# A nanobody against the helical face of an AraC family regulator

The surface covered by this nanobody was a mostly helical face of an AraC family transcriptional regulator from Bacillota, where aromatic and aliphatic side chains lay among polar and charged ones. Every structure and outcome below was predicted computationally, and none was tested by experiment.

Target sequence, possibly a single domain: DSLWVCRIKKYLIQILGMLEEMNHSSEKSPVNLALEYIHINYSDKIRLEDLTRCAHFNRVSLNKSFQDLCGCTAMAYLLAYRLKVAESLLTHTDMSLSEVARATGFEYDTYFIKQFTAKRGMTPTEFRNTSREFAKCQ

Starting nanobody: QVQLVESGGGLVQPGGSLRLSCVASGFTFRIFEMNWFRQAPGKEREFVAGVLPFGGVTYYADSVKGRFTVSRDDAKNTVYLQMNSLKPEDTGVYYCKREHIVTGASLWGQGTQVTVSS

Predicted starting complex, target first:
């Protein structure tokens, strides 16, 4: 189906982006290395240890850097990024809630729904229905 | 001082092209979502296009899909909107907006006028 082609194209773009960033990574700050890791790998399981290893920082130093730069911890930034991608998928695709959760790195649908609802003030289903209702009126 | 400055607007004939730029200063550009909005006379601002940090995720209003392309250059603190196949209904003031992806806090630029007419 056409969805698998889109998934393959996504992975290829991610691989090319990773290769280009590896060519430049020796000159980047530790927080930028962790940010790049998040932006490339958000759909996969990420533990804080993955970020500290990538950045060559301990947890305290990494989270201080994220607090100074982003106003939040490293894992809070990851959550926020995943939810923004989920909003796009809900608006622009017919993916089920389970598919959206998996594509954005959530292991459990209930946790995805809880976090999305907390951030947006409505459930993922309500958000999708609202987005499609506005599109019909346009 | 934190600023977003749009440029690149102007008068263009239907079917023509324009490239808008929004130059950011005074904040760490690469961690913000960047969006373009537009406002026609007598109407509310409407979403046009957006790009998440890193630049790999973009999204567009249905009315501009296939004609407009948003991109960002984090080294230059700049977001772009390439507008092709312009129509009279694309006329309006185009605004750049940054949004903090964690808090939702936003900042708007002053806008640049785009006019599409023969």
């Amino acid at each position: 189906d056409s969805l698998w082609v889109c998934r393959i194209k996504k992975y290829l773009i991610q691989i090319l982006g990773m290769l280009e960033e590896m060519n430049h990574s020796s000159e980047k700050s530790p927080v930028n290395l962790a940010l790049e890791y998040i932006h490339i790998n958000y759909s996969d399981k990420i533990r804080l240890e993955d970020l500290t290893r990538c950045a060559h920082f301990n947890r305290v130093s990494l989270n201080k850097s994220f607090q100074d730069l982003c106003g939040c911890t490293a894992m809070a930034y990851l959550l926020a990024y995943r939810l923004k991608v989920a909003e796009s998928l809900l608006t622009h695709t017919d993916m089920s809630l389970s598919e959206v959760a998996r594509a954005t790195g959530f292991e459990y649908d209930t946790y995805f729904i809880k976090q999305f609802t907390a951030k947006r003030g409505m459930t993922p289903t309500e958000f999708r229905n609202t987005s499609r209702e506005f599109a019909k009126c346009q | 001082q934190v600023q977003l400055v749009e440029s690149g607007g102007g008068l263009v004939q239907p079917g023509g092209s324009l490239r808008l730029s929004c130059v950011a200063s005074g904040f760490t550009f690469r961690i913000f979502e960047m969006n373009w909005f537009r406002q026609a006379p007598g109407k509310e601002r409407e979403f046009v296009a957006g790009v998440l940090p890193f630049g790999g995720v973009t999204y567009y209003a249905d009315s501009v899909k296939g004609r407009f392309t948003v991109s960002r250059d984090d080294a230059k603190n700049t977001v772009y909107l390439q507008m092709n196949s312009l129509k009279p209904e694309d006329t309006g003031v185009y605004y750049c907006k940054r949004e903090h992806i964690v808090t939702g806090a936003s900042l708007w630029g002053q806008g640049t006028q785009v006019t599409v007419s023969s």

Residues are numbered sequentially along each chain, without an antibody numbering scheme. Each trial was made on, and compared with, the best design so far, called the template.

At the outset, the binder's CDR1 loop lay against target Asn32, Leu69 and Cys70. CDR2 stretched from target His39 across Tyr81 to His92, and CDR3 covered target Cys72, Tyr77 and Tyr81. Binder Glu33 and Glu99 both formed salt bridges with target Lys84.

## Ile101Arg

With Ile101Arg in place, the binder was predicted to underperform the template by a wide margin. In CDR3, Ile101 had rested on target Tyr77, Tyr81 and Lys84, with a backbone hydrogen bond to target Lys119. The variant could not be placed reliably on the target. A long, positive side chain probably suited neither the aromatic surface nor the neighbouring lysine.

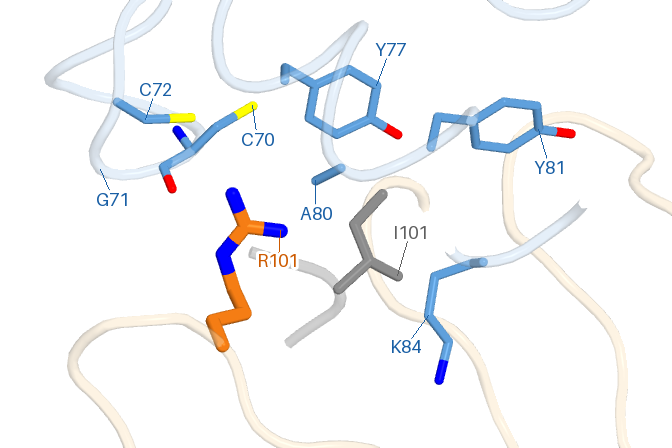
Ile101Arg, laid onto the template's pose, near target Tyr77, Tyr81 and Lys84, with the old side chain gray, the new one orange and target residues blue. Each close-up shows one of several predicted models, with close polar atoms joined by dashes; the text follows the consensus of the predictions, so the two can differ.

## Phe54Ile

The binder carrying Phe54Ile fell short of the template in predicted binding. Phe54, in CDR2, had leaned on target His39 and Ile40, whereas isoleucine only grazed target Glu36 and His39. Hydrogen bonds to target Tyr81 and Cys70 also disappeared. Isoleucine apparently gave up the ring's packing and offered nothing to these polar neighbours.

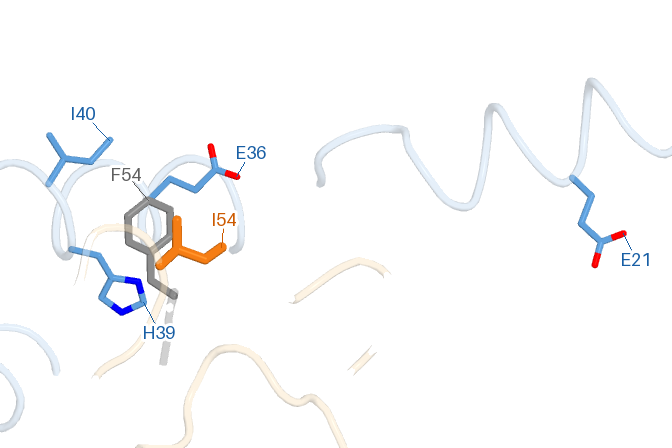
Phe54Ile beside target Glu36, His39 and Ile40.

## Leu52Phe

The predicted outcome of Leu52Phe for engagement of the target was an improvement. At this CDR2 position, phenylalanine kept leucine's contacts with target Tyr81, Lys84 and Val85 and extended to Ser88. Binder Ile31 also gained target Leu35 and Tyr77, and binder Tyr59 hydrogen-bonded to Ser88. The broader ring probably filled this largely nonpolar patch better, outweighing the loss of hydrogen bonds to target Tyr81, Cys70 and Lys119. This variant became the template.

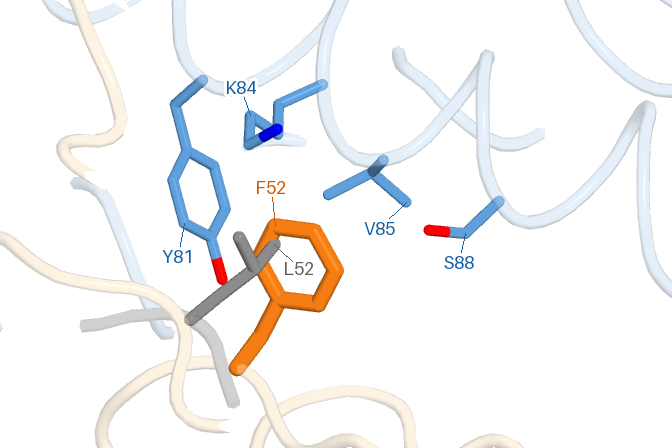
Leu52Phe against target Tyr81, Lys84, Val85 and Ser88.

## Phe54Ser

Incorporating Phe54Ser was predicted to boost affinity. In the new template, Phe54 lay against target Glu36 and His39, which serine scarcely reached. The contacts alone did not explain the gain, although a small hydroxyl group may have been easier to accommodate beside polar residues than a hydrophobic ring. Ser54 was carried forward.

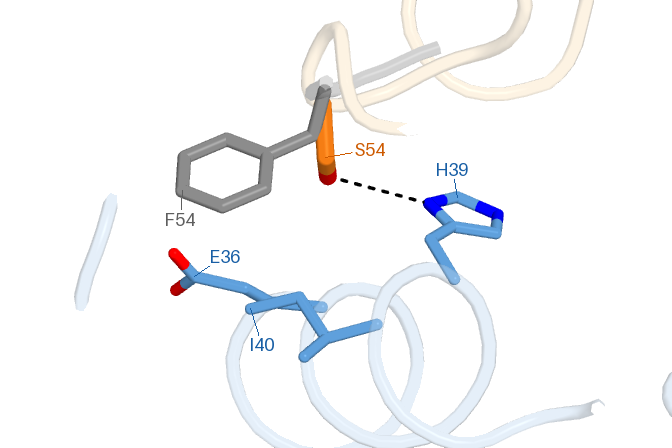
Phe54Ser near target Glu36, His39 and Ile40.

## Ser54Asp and Ile101Leu

With Ser54Asp and Ile101Leu in place, the binder roughly matched the template in predicted binding. Aspartate went beyond serine's light contact to hydrogen-bond with target His39, but brought its negative charge close to target Glu36. Leucine preserved isoleucine's packing against target Tyr77, Tyr81 and Lys84. The pair was tolerated, though opposing effects could have cancelled, and neither edit was kept.

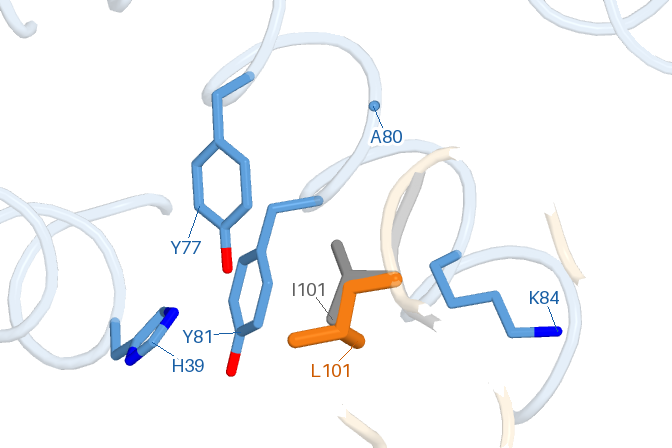
Ile101Leu among target Tyr77, Ala80, Tyr81 and Lys84.

## Ile101Tyr

The binder carrying Ile101Tyr was predicted to bind far less well than the template. Where isoleucine had fitted against target Tyr77, Tyr81 and Lys84, tyrosine left no dependable binding arrangement. Taken with the arginine and leucine variants, this suggested a site with room for a moderate aliphatic side chain and little more.

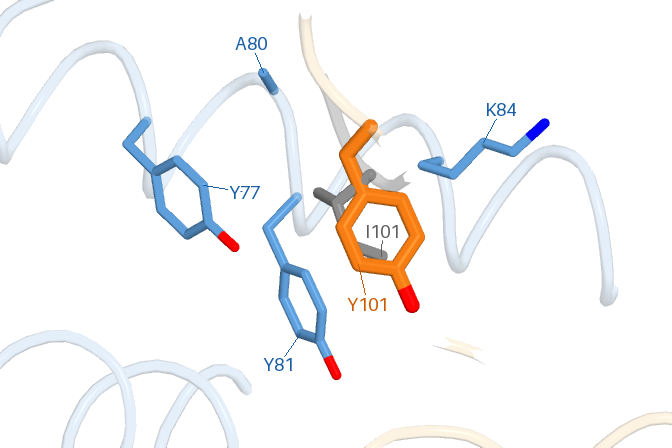
Ile101Tyr with target Tyr77, Ala80, Tyr81 and Lys84.

## Glu33Asp

For Glu33Asp, the computed outcome was essentially no change in engagement. Glu33, in CDR1, had made a salt bridge with target Lys84 and a hydrogen bond with target Ser88. The shorter aspartate lost both and only brushed Ser88, implying that these bonds contributed little on balance. The template stood.

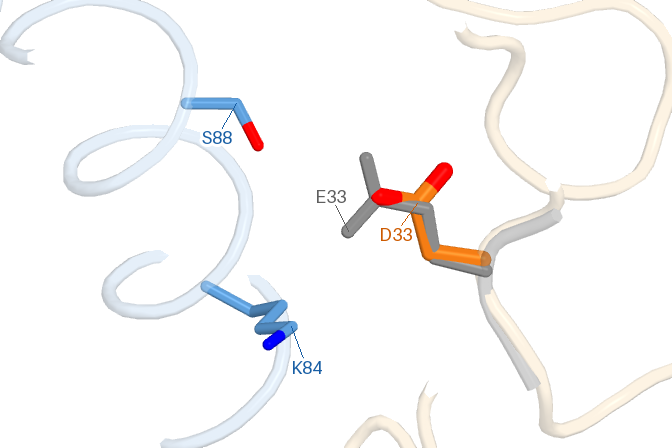
Glu33Asp near target Lys84 and Ser88.

## Phe52His and Ile101Phe

Incorporating Phe52His and Ile101Phe was expected to reduce affinity sharply. Both original residues had pressed on target Tyr81 and Lys84, and the variant had no trustworthy bound position. Histidine made position 52 more polar, while phenylalanine enlarged position 101. The tyrosine result cast suspicion on the latter, but the effects could not be separated.

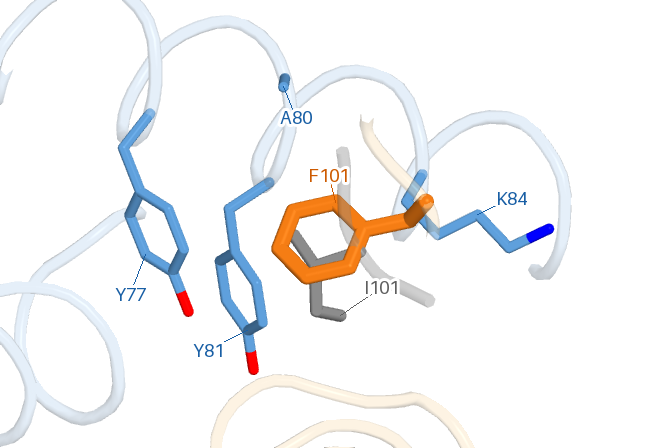
Ile101Phe with target Tyr77, Ala80, Tyr81 and Lys84.

## Val57Arg and Ala105Glu

With Val57Arg and Ala105Glu in place, the binder was predicted to outperform the template. Val57, in CDR2, had simply rested on target Tyr42. Arginine hydrogen-bonded to that residue and lay against target Leu89, making use of both its polar tip and its aliphatic stem. Position 105, in CDR3, had no lasting target contact before or after.

Binder Ser54 also settled against target His39, and binder Val102 against target Ala80, while Glu33 lost its salt bridge. Arginine offered the more visible explanation, but neither edit was tested alone. Both entered the template.

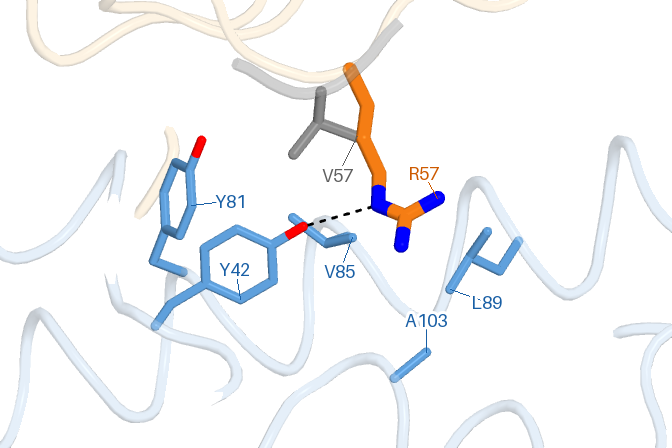
Val57Arg near target Tyr42, Val85 and Leu89.

## Ser54Lys

The binder carrying Ser54Lys fell far below the template in modelled binding. Ser54 now both touched and hydrogen-bonded to target His39. Lysine abandoned that residue and lay against target Glu36 without forming a salt bridge, while binder Ile31 lost target Tyr77. The long side chain seemed a poor fit despite the opposite charge nearby.

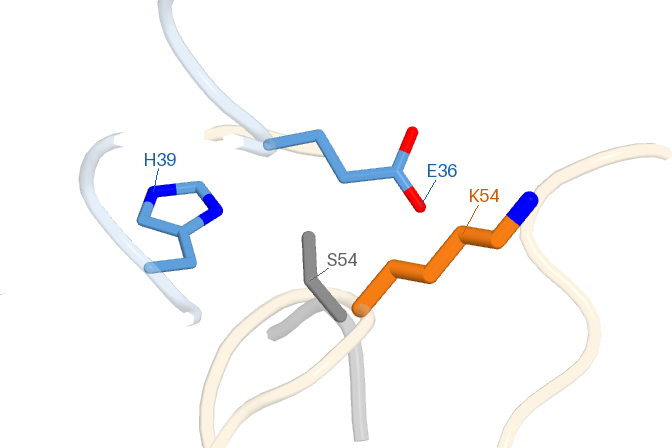
Ser54Lys beside target Glu36 and His39.

## Ser54Asn

The predicted outcome of Ser54Asn was little change in engagement. Asparagine retained serine's hydrogen bond and packing with target His39 and additionally touched target Glu36. This supported a preference for short, polar side chains here, but Ser54 remained in the template.

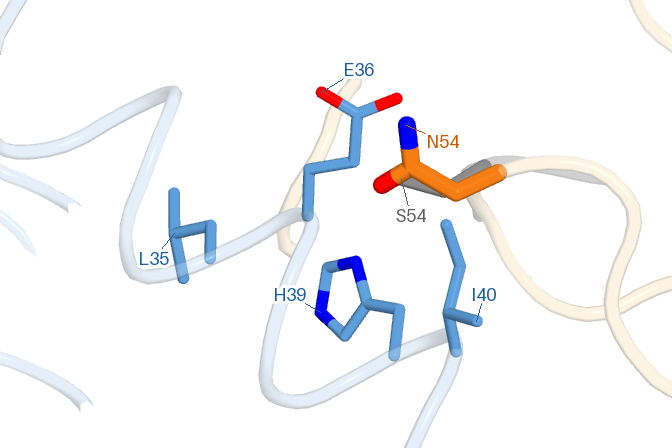
Ser54Asn near target Glu36, His39 and Ile40.

## Ile31Tyr

Incorporating Ile31Tyr was predicted to weaken binding greatly. In CDR1, Ile31 had nestled among target Leu35, Leu69, Cys70 and Tyr77. Tyrosine gained a hydrogen bond to target Asn32 but lost Cys70 and Tyr77, and binder Thr28 came away from Leu69. The ring was probably too large to sit properly in this hydrophobic cluster.

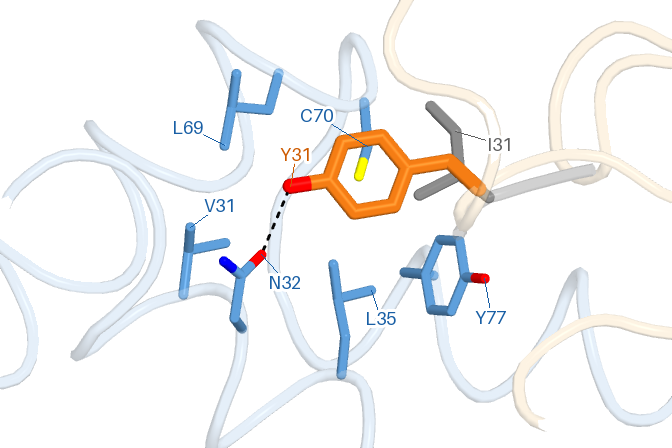
Ile31Tyr among target Asn32, Leu35, Leu69, Cys70 and Tyr77.

## Thr28Tyr and Tyr59Leu

With Thr28Tyr and Tyr59Leu in place, the binder was predicted to be about level with the template. In CDR1, Tyr28 kept threonine's contact with target Leu69, added Leu35 and hydrogen-bonded to Asn32. In CDR2, Leu59 held target Ser88 and Leu89 but lost His92. Salt bridges also appeared from binder Arg30 to target Glu27 and from binder Glu33 to target Lys84. Gains and losses may have offset each other, and neither edit was retained.

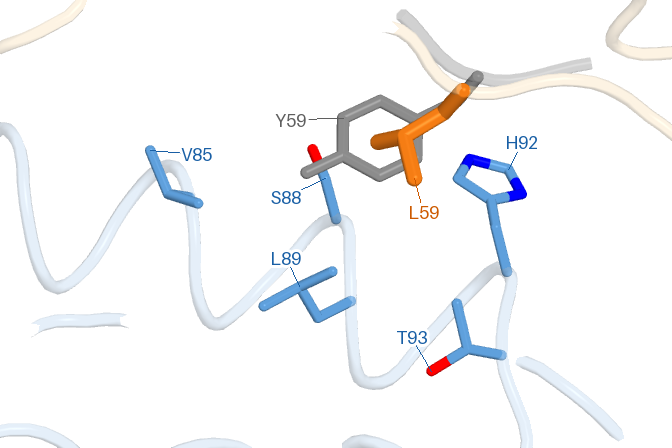
Tyr59Leu beside target Ser88, Leu89 and His92.

## Phe52Leu and Ser54Gly

The binder carrying Phe52Leu and Ser54Gly underperformed the template in predicted binding. Leucine no longer reached target Ser88, and glycine, lacking a hydroxyl, lost the hydrogen bond to target His39. Binder Ile31, framework Phe47 and Arg57 also lost interactions with target Tyr77, His92 and Tyr42, respectively. The decline agreed with the earlier advantage of Phe52, although glycine may have shared responsibility.

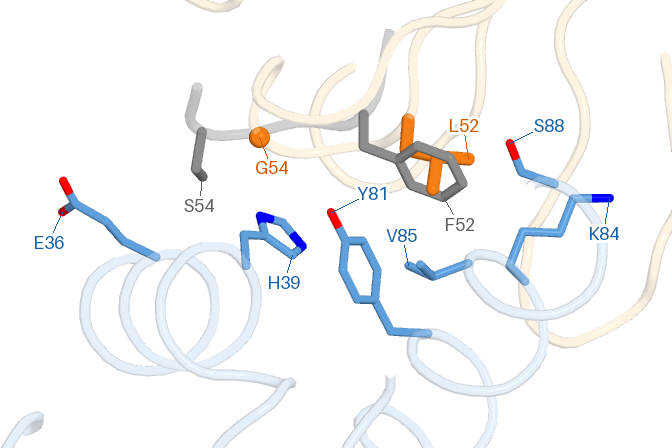
Phe52Leu and Ser54Gly with target His39, Tyr81, Lys84, Val85 and Ser88.

## Glu33Tyr

For engagement of the target, Glu33Tyr made no appreciable predicted difference. Tyrosine exchanged glutamate's hydrogen bond with target Ser88 for packing against target Lys84. Position 33 thus appeared to need no negative charge and to accept a ring. The template was unchanged.

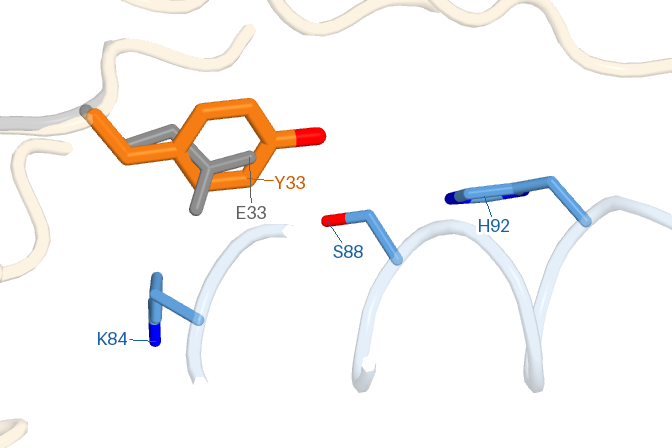
Glu33Tyr near target Lys84, Ser88 and His92.

## Tyr59Trp

Incorporating Tyr59Trp was expected to leave affinity about the same. Tryptophan covered target Ser88, Leu89 and His92 as tyrosine had, and binder Glu33 regained its salt bridge. The larger ring found no new partner, which may explain why it brought no advantage. Tyr59 was kept.

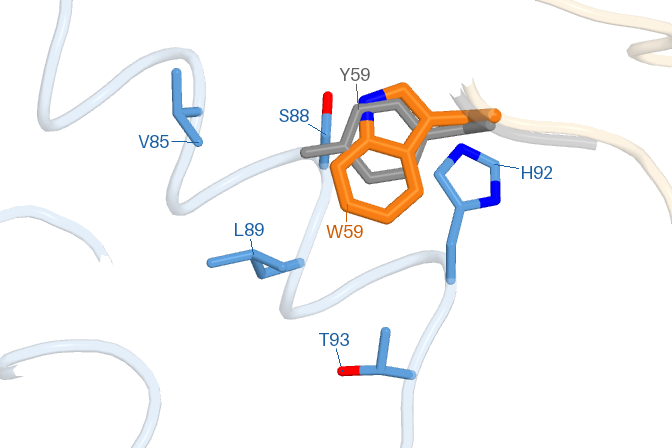
Tyr59Trp against target Ser88, Leu89 and His92.

## Pro53Phe and Val102Leu

With Pro53Phe and Val102Leu in place, the binder was predicted to fare much worse than the template. Pro53, in CDR2, had sat against target His39 and Tyr81. Val102, in CDR3, had touched target Cys72, Tyr77 and Ala80, its backbone hydrogen-bonding to Lys119. No convincing complex emerged for the variant. Both edits added bulk and one removed proline's backbone constraint, so either could have disturbed the fit.

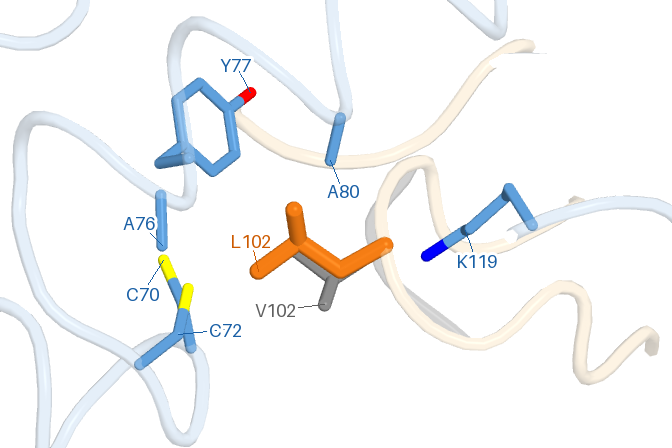
Val102Leu, laid onto the template's pose, near target Cys72, Tyr77, Ala80 and Lys119.

## Glu33Gln

The binder carrying Glu33Gln was comparable to the template in predicted binding. The neutral amide preserved glutamate's hydrogen bond to target Ser88, again suggesting that charge was dispensable here. The edit was not adopted.

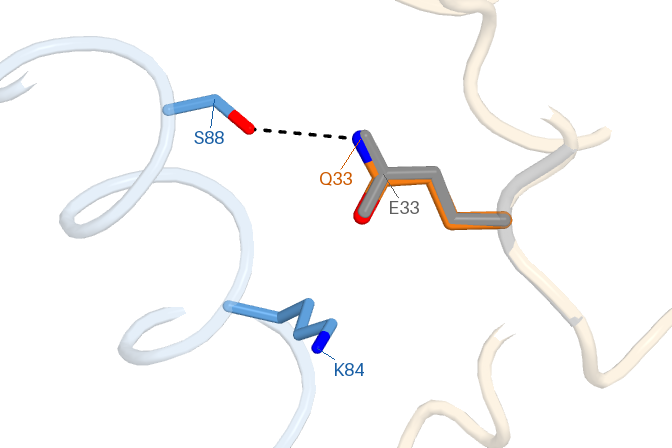
Glu33Gln near target Lys84 and Ser88.

## The final design and the target's preferences

The best design carried Leu52Phe, Phe54Ser, Val57Arg and Ala105Glu. It was predicted to bind far better than the starting nanobody, through a confidently modelled interface.

Final sequence: QVQLVESGGGLVQPGGSLRLSCVASGFTFRIFEMNWFRQAPGKEREFVAGVFPSGGRTYYADSVKGRFTVSRDDAKNTVYLQMNSLKPEDTGVYYCKREHIVTGESLWGQGTQVTVSS

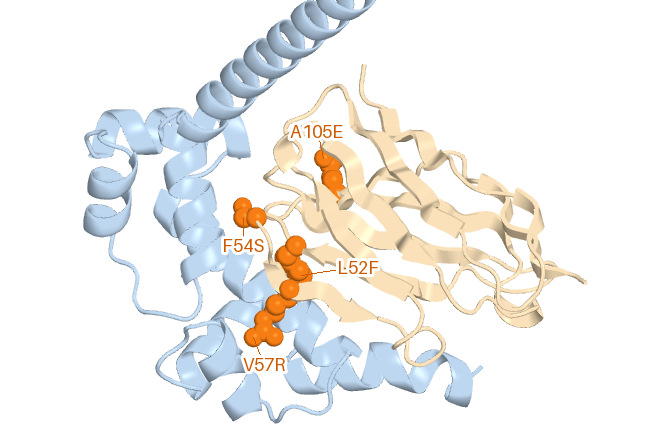
The final complex, with the target pale blue, the binder pale orange and side chains that differ from the start shown as orange spheres.

The predictions favored a closely fitted hydrophobic centre. On the binder, this meant isoleucine at 101, or possibly leucine, against target Tyr77, Tyr81 and Lys84; isoleucine at 31 against target Leu35, Leu69, Cys70 and Tyr77; and phenylalanine at 52 across target Tyr81 to Ser88. Beside target His39, position 54 was best served by a short hydrogen-bonding residue such as serine or asparagine. Arg57, reaching target Tyr42 and Leu89, was favored in combination with Glu105.

Binder positions 33 and 59 were permissive, and the recurring salt bridge from Glu33 did not track with predicted affinity. Glu99 paired with target Lys84 in the final design but was never varied. The predictions argued against tyrosine at 31, arginine or an aromatic ring at 101, lysine or a large hydrophobic residue at 54, and enlarging Pro53 and Val102 together.